The target was the ferredoxin subunit of a non-heme iron oxygenase from a Euryarchaeota archaeon, and the binder was a nanobody (VHH).

Target sequence: MVLVKACMTEDVPLNEMREFVLMDRVILIANVDGEFYAMDGTCSHQFANLSLGSRDGFIITCPLHGARFDIRTGKVVQGLGPGERVNDLRAYPVKVIDGCLNIEL

Starting nanobody: EVQLVESGGGLVQAGDSLRLSCTASGRLSDYYVPAWFRQAPGKEREFVSVIIRLLGRTDYADSVRGRFSISADSAKNTVYLQMNSLKPEDTAVYYCAVAEGGYPIGSPRPRDYDHWGQGTQVTVSS

Folding the sequences together gives this model.
Amino acid sequence: MVLVKACMTEDVPLNEMREFVLMDRVILIANVDGEFYAMDGTCSHQFANLSLGSRDGFIITCPLHGARFDIRTGKVVQGLGPGERVNDLRAYPVKVIDGCLNIEL
Amino acid sequence: EVQLVESGGGLVQAGDSLRLSCTASGRLSDYYVPAWFRQAPGKEREFVSVIIRLLGRTDYADSVRGRFSISADSAKNTVYLQMNSLKPEDTAVYYCAVAEGGYPIGSPRPRDYDHWGQGTQVTVSS
């Protein structure tokens, strides 16, 4: 377990989301009403870039086929139906230290 | 102290090629992300290219996509920028930069980088 500085808090504006490379991982960070959440940034179905999708509250919708994930937990909220496997993603703790977002990997 | 040294700049004619090199020395993390930026006179420093070595990904500014190619030799801590089909608009000081923390995908800014070289001049005459 390691704490990695991702960016400054202003780098993820209110109610927006951004994609970052941290070490060897692609991480999605969202600012949800002033609180920050982090999750794997690559959709588990066909590897789409989740930052190109949409966000409604804590729910991230993949831009390719519309799989939905809860950024707080990484869990699939809406899959694609039988025969189409969409796996849970990993969510990461976020800590704000001295105006910077730090991700616990 | 981390030091970055660029080389390979010069004066060339439009349509020519150049290859820039940037060698890093000092203590860098295993995850550092090298990039190239450039700054024309009177303009802001702008992103050119990045290589995310551990993910095998490269990215380019739209103005250079298809003409420039970034690569790295991790054993030598050296990153290269192959610049083909050069245009007068490519005239600038080219800077090597390294990020050791988070690297934003899609819109990299100079402040996202922790270490910078002194720059190497590239001048493309028409």

The site centred on a target strand running from Arg18 to Leu22, followed by the Met23–Asp24 loop, Arg25 and Val26, with Lys5, Glu10 and Asp11 nearby. Numbering is sequential along each chain, with no antibody scheme applied. All structures and binding effects here were computed, not measured, and may be mistaken. Each mutant was compared with the parent sequence, meaning the best design up to that point.

## Mutant 1

Leu54Pro/Ile105Arg probably left the binder holding the target less tightly. In the parent, CDR2 Leu54 lay against target Asp24, while CDR3 Ile105 bonded backbone to backbone with Glu19 and touched Phe20, Val21 and Val26. The mutant had no reliable pose. Arginine may have suited that largely nonpolar surface poorly, or proline may have strained CDR2.

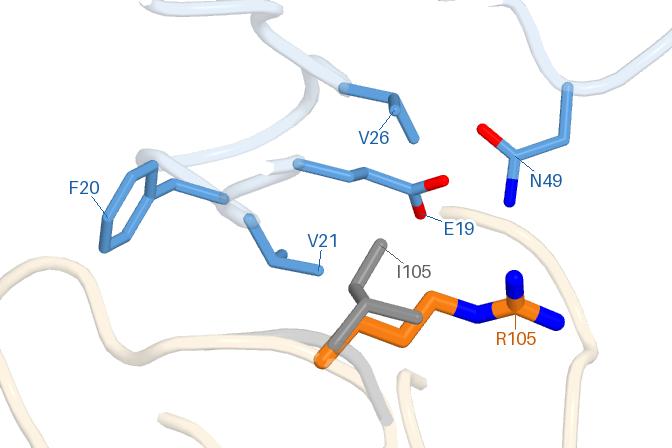
Ile105Arg near target Glu19, Phe20, Val21 and Val26, with the old side chain gray, the new one orange and target residues blue. These views use one predicted model apiece and draw its polar contacts as dashes; a bond that most other predictions lack is treated as absent in the text.

## Mutant 2

Had the binder taken on Pro104Glu/Arg111Asn, the predicted result would have been a loss of binding. In CDR3, Pro104 had rested on target Phe20, and Arg111 had formed salt bridges with Glu10 and Asp11. The mutant could not be placed with confidence. Removing a positive charge and adding a negative one near acidic target residues was a plausible cause.

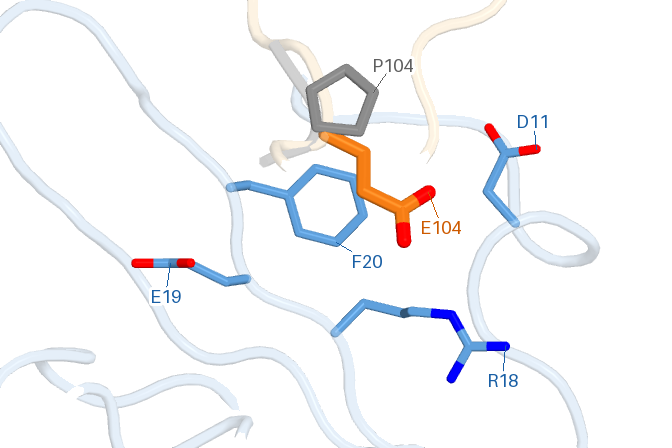
Pro104Glu beside target Asp11, Arg18, Glu19 and Phe20.

## Mutant 3

The short version for Pro104Ile/Arg111Lys: likely worse binding. Isoleucine kept position 104 nonpolar beside target Phe20, and lysine kept the charge that had paired with Glu10 and Asp11, yet no dependable pose emerged. Side-chain shape may have mattered at either position.

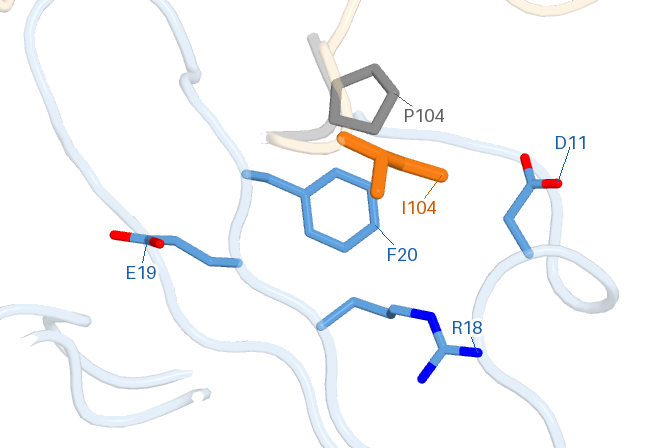
Pro104Ile beside target Asp11, Arg18, Glu19 and Phe20.

## Mutant 4

With Ile105Val/Tyr113Phe, the binder's predicted affinity rose. The shorter Val105 kept the backbone hydrogen bond to target Glu19 and the packing on Glu19 and Phe20, but no longer reached Val21 or Val26. Binder Leu55 also left Val21, and position 113 had no lasting target contact before or after. These contacts did not explain the gain. Both mutations entered the parent sequence.

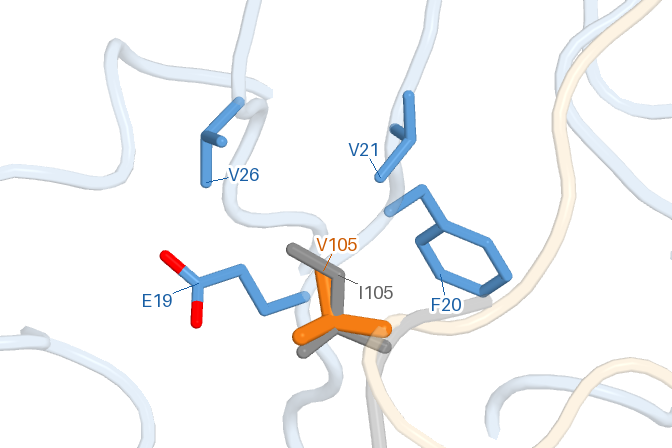
Ile105Val with target Glu19, Phe20, Val21 and Val26.

## Mutant 5

Once Gly101Glu/Pro104Arg was made, the binder was expected to grip the target more tightly than its parent did. Position 101 only grazed the target in either form. Arg104 stayed on Phe20, although it came close to the like charge of target Arg18.

Elsewhere, binder Arg57 gained a salt bridge to Glu19, and Leu55 returned to Val21 as Tyr103 lost its packing there. The gain may have come from this resettling, but neither mutation could be credited alone. Both were carried forward.

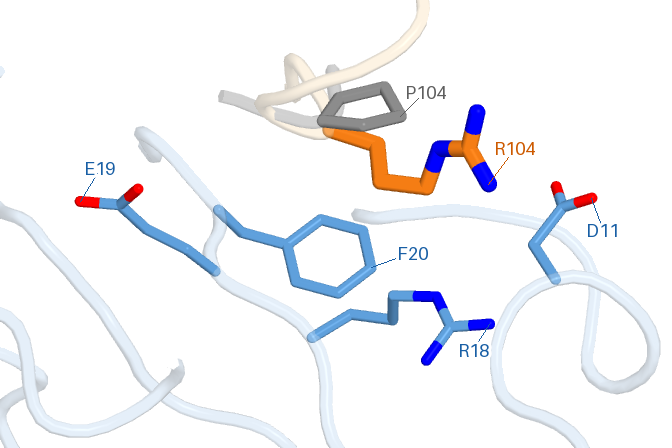
Pro104Arg with target Asp11, Arg18, Glu19 and Phe20.

## Mutant 6

As a variant of the parent sequence, Arg57Lys/Arg104Tyr was a far weaker predicted binder. It altered both the CDR2 residue paired with target Glu19 and the CDR3 residue lying on Phe20, and its pose was uncertain. Lysine may have reproduced the salt bridge poorly, or a rigid ring may have fitted badly where a flexible, charged chain had been.

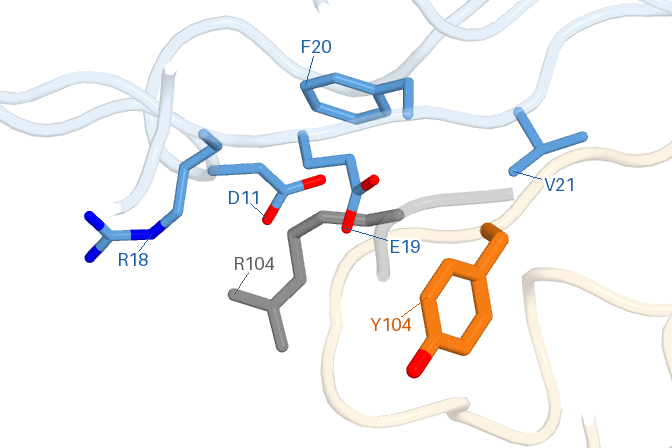
Arg104Tyr near target Arg18, Glu19, Phe20 and Val21.

## Mutant 7

Arg57Ile probably weakened binding. The salt bridge to target Glu19 disappeared, and isoleucine found no stable contact in its place. Because this mutation was made alone, it suggested that the long, positive side chain was useful in this parent.

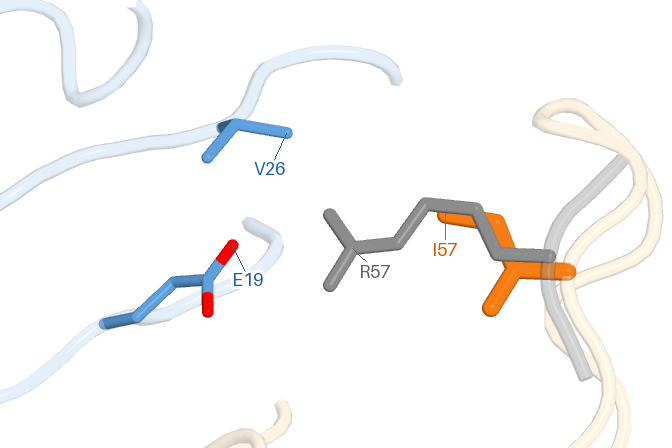
Arg57Ile with target Glu19 and Val26.

## Mutant 8

When the binder took on Pro108Arg, the computed result was an improvement in binding. Neither residue at this CDR3 position made steady contact with the target. However, binder Leu54 gained packing on target Arg25, Leu55 on Val26, and Arg104 on Arg18, while Ile52 left Val21 and Arg111 lost its bridge to Glu10.

The effect seemed indirect, perhaps through a freer loop or added positive charge toward an acidic target. Arg108 joined the parent sequence.

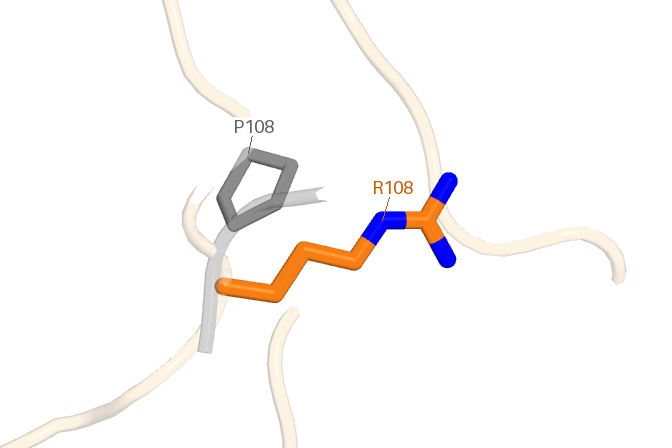
Pro108Arg, with no target residue near enough to be drawn.

## Mutant 9

In short, Leu55Glu/Val105Asp likely bound much worse. Leu55 had covered target Val21 and Val26, and Val105 had sat against Glu19 and Phe20. No trustworthy pose remained. Carboxylates at these positions would be costly to shield from water and could be repelled by Glu19, which may explain the drop.

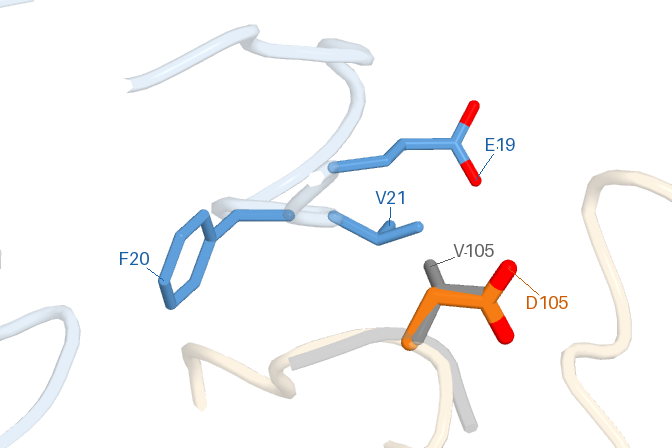
Val105Asp near target Glu19, Phe20 and Val21.

## Mutant 10

With Leu55Lys/Tyr103Pro, modelled affinity fell sharply. The mutant had no convincing pose. Lysine put a charge where leucine had met target Val21 and Val26. Tyr103 had bonded to the backbone of Val21, and proline, which lacks an amide hydrogen, is poor at such strand pairing. Either change could have been responsible.

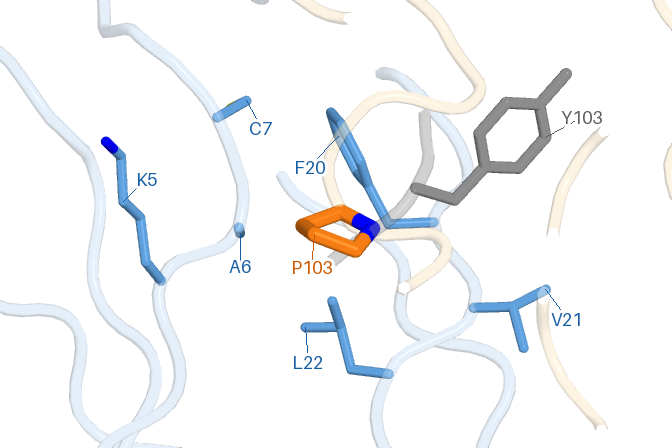
Tyr103Pro near target Lys5, Phe20, Val21 and Leu22.

## Mutant 11

Once Leu55Gly/Arg57Gln was made, the predicted grip was far looser than the parent's. Glycine gave up the packing on target Val21 and Val26, and glutamine gave up the Glu19 salt bridge. New contacts from binder Ile52 to Val21 and from Glu101 to Lys5 evidently did not make up for this.

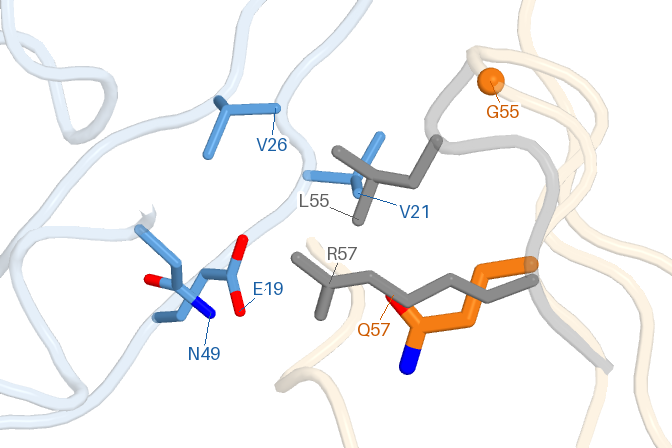
Leu55Gly/Arg57Gln with target Glu19, Val21, Val26 and Asn49.

## Mutant 12

Arg109Tyr was a weaker binder than its parent in the prediction. Arg109, in CDR3, had formed a salt bridge with target Asp11, whereas the neutral tyrosine held no lasting contact. This single mutation pointed to a preference for positive charge opposite Asp11.

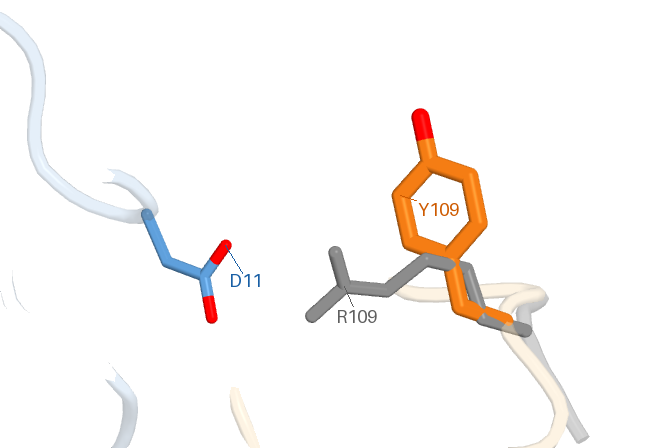
Arg109Tyr with target Asp11.

## Mutant 13

Arg57Gln/Arg104Lys probably left the binder attached about as tightly as before. Gln57 again lacked the bridge to target Glu19. Lys104 kept the packing on Arg18 and Phe20, still near the like charge of Arg18, and added a hydrogen bond to the backbone of Asp11, which may have offset the loss.

Since Gln57 was tolerated here, losing Leu55 looked the likelier source of the large drop in mutant 11. The parent sequence was retained.

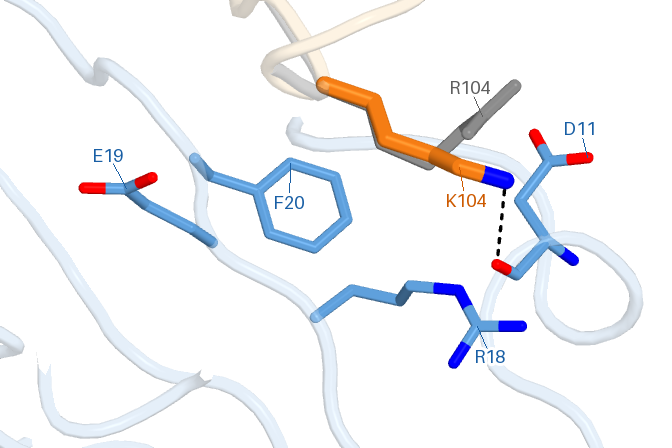
Arg104Lys with target Asp11, Arg18, Glu19 and Phe20.

## Mutant 14

Adopting Leu54Tyr/Tyr103Phe would have meant a predicted loss of binding. Leu54 had by then been touching target Val21, Asp24, Arg25 and Val26, but tyrosine reached only Asp24. Phe103 preserved the backbone bond to Val21, and binder Ile52 regained contact there. The contacts suggested that the ring at position 54 was the problem, though it was not tested alone.

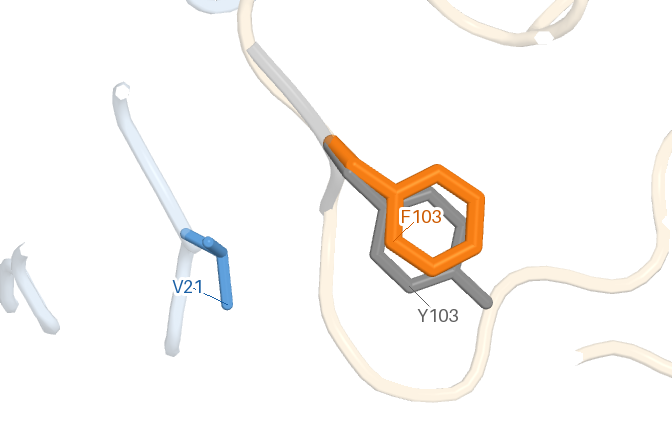
Tyr103Phe with target Val21.

## Mutant 15

For Tyr31Lys/Arg57Ala, the short version was likely worse binding. In CDR1, Lys31 lay against target Met23 and Asp24 as tyrosine had. Ala57 could not pair with Glu19, and binder Gly102 lost its backbone hydrogen bond to Lys5. The result agreed with Arg57Ile, although Lys31 may also have contributed.

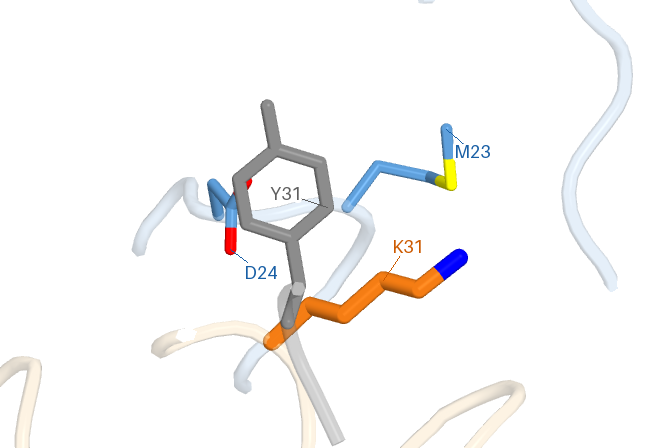
Tyr31Lys with target Met23 and Asp24.

## Mutant 16

Through Glu100Asn, the binder's computed affinity rose. Position 100, in CDR3, had no steady target contact in either form. Binder Ser29 and Glu101 settled onto target Met23 as Tyr31 left it, and the bond from Gly102 to Lys5 was lost. Removing a negative charge may have helped against this acidic target, or the loop may have shifted favorably. The mutation was kept.

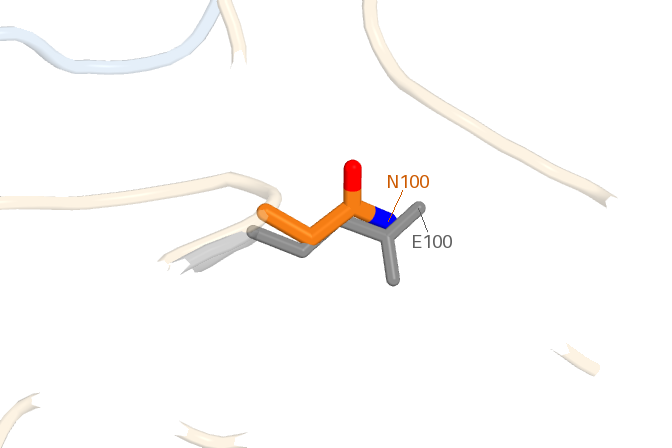
Glu100Asn, with no target residue close enough to be shown.

## The resulting design

The best design overall was mutant 16, carrying Glu100Asn/Gly101Glu/Pro104Arg/Ile105Val/Pro108Arg/Tyr113Phe, all in CDR3. It was predicted to bind far better than the starting nanobody, and its interface was modelled with confidence.

Final sequence: EVQLVESGGGLVQAGDSLRLSCTASGRLSDYYVPAWFRQAPGKEREFVSVIIRLLGRTDYADSVRGRFSISADSAKNTVYLQMNSLKPEDTAVYYCAVANEGYRVGSRRPRDFDHWGQGTQVTVSS

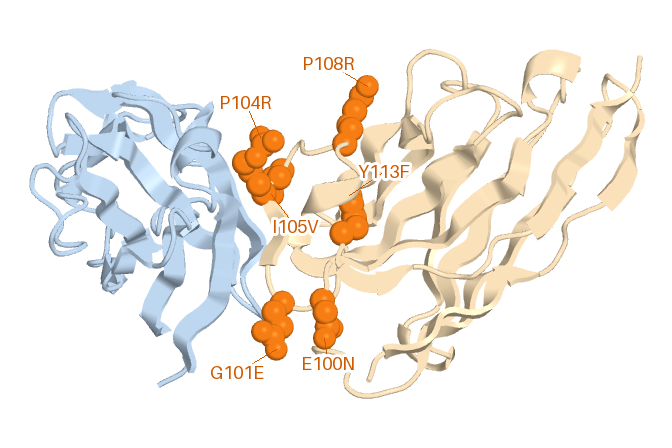
The final complex, with the target pale blue, the binder pale orange and the side chains that differ from the start as orange spheres.

## What the predictions favored

The predictions favored a CDR3 running along the target strand, with the backbones of binder positions 101, 103 and 105 bonded to Met23, Val21 and Glu19. Beside target Phe20, they favored a small nonpolar residue at 105 and a long, positive one at 104, despite the nearby Arg18. In CDR2, leucines at 54 and 55 suited the surface around target Val21 and Val26, while CDR1 Ser29 and Tyr31 met the Met23–Asp24 loop.

Around this core, the models favored arginines at binder 109 and 111 facing Asp11, and at 57 facing Glu19, although the last could be spared when 104 was lysine. Arg108 and Asn100 each helped without steady target contact, and both made the binder more positive.

The changes to avoid, mostly seen only in paired mutations, were charge at 55 or 105, glycine at 55, proline at 54 or 103, and tyrosine at 54 or 104. Replacing Arg57 with isoleucine or Arg109 with tyrosine was enough alone to weaken predicted binding.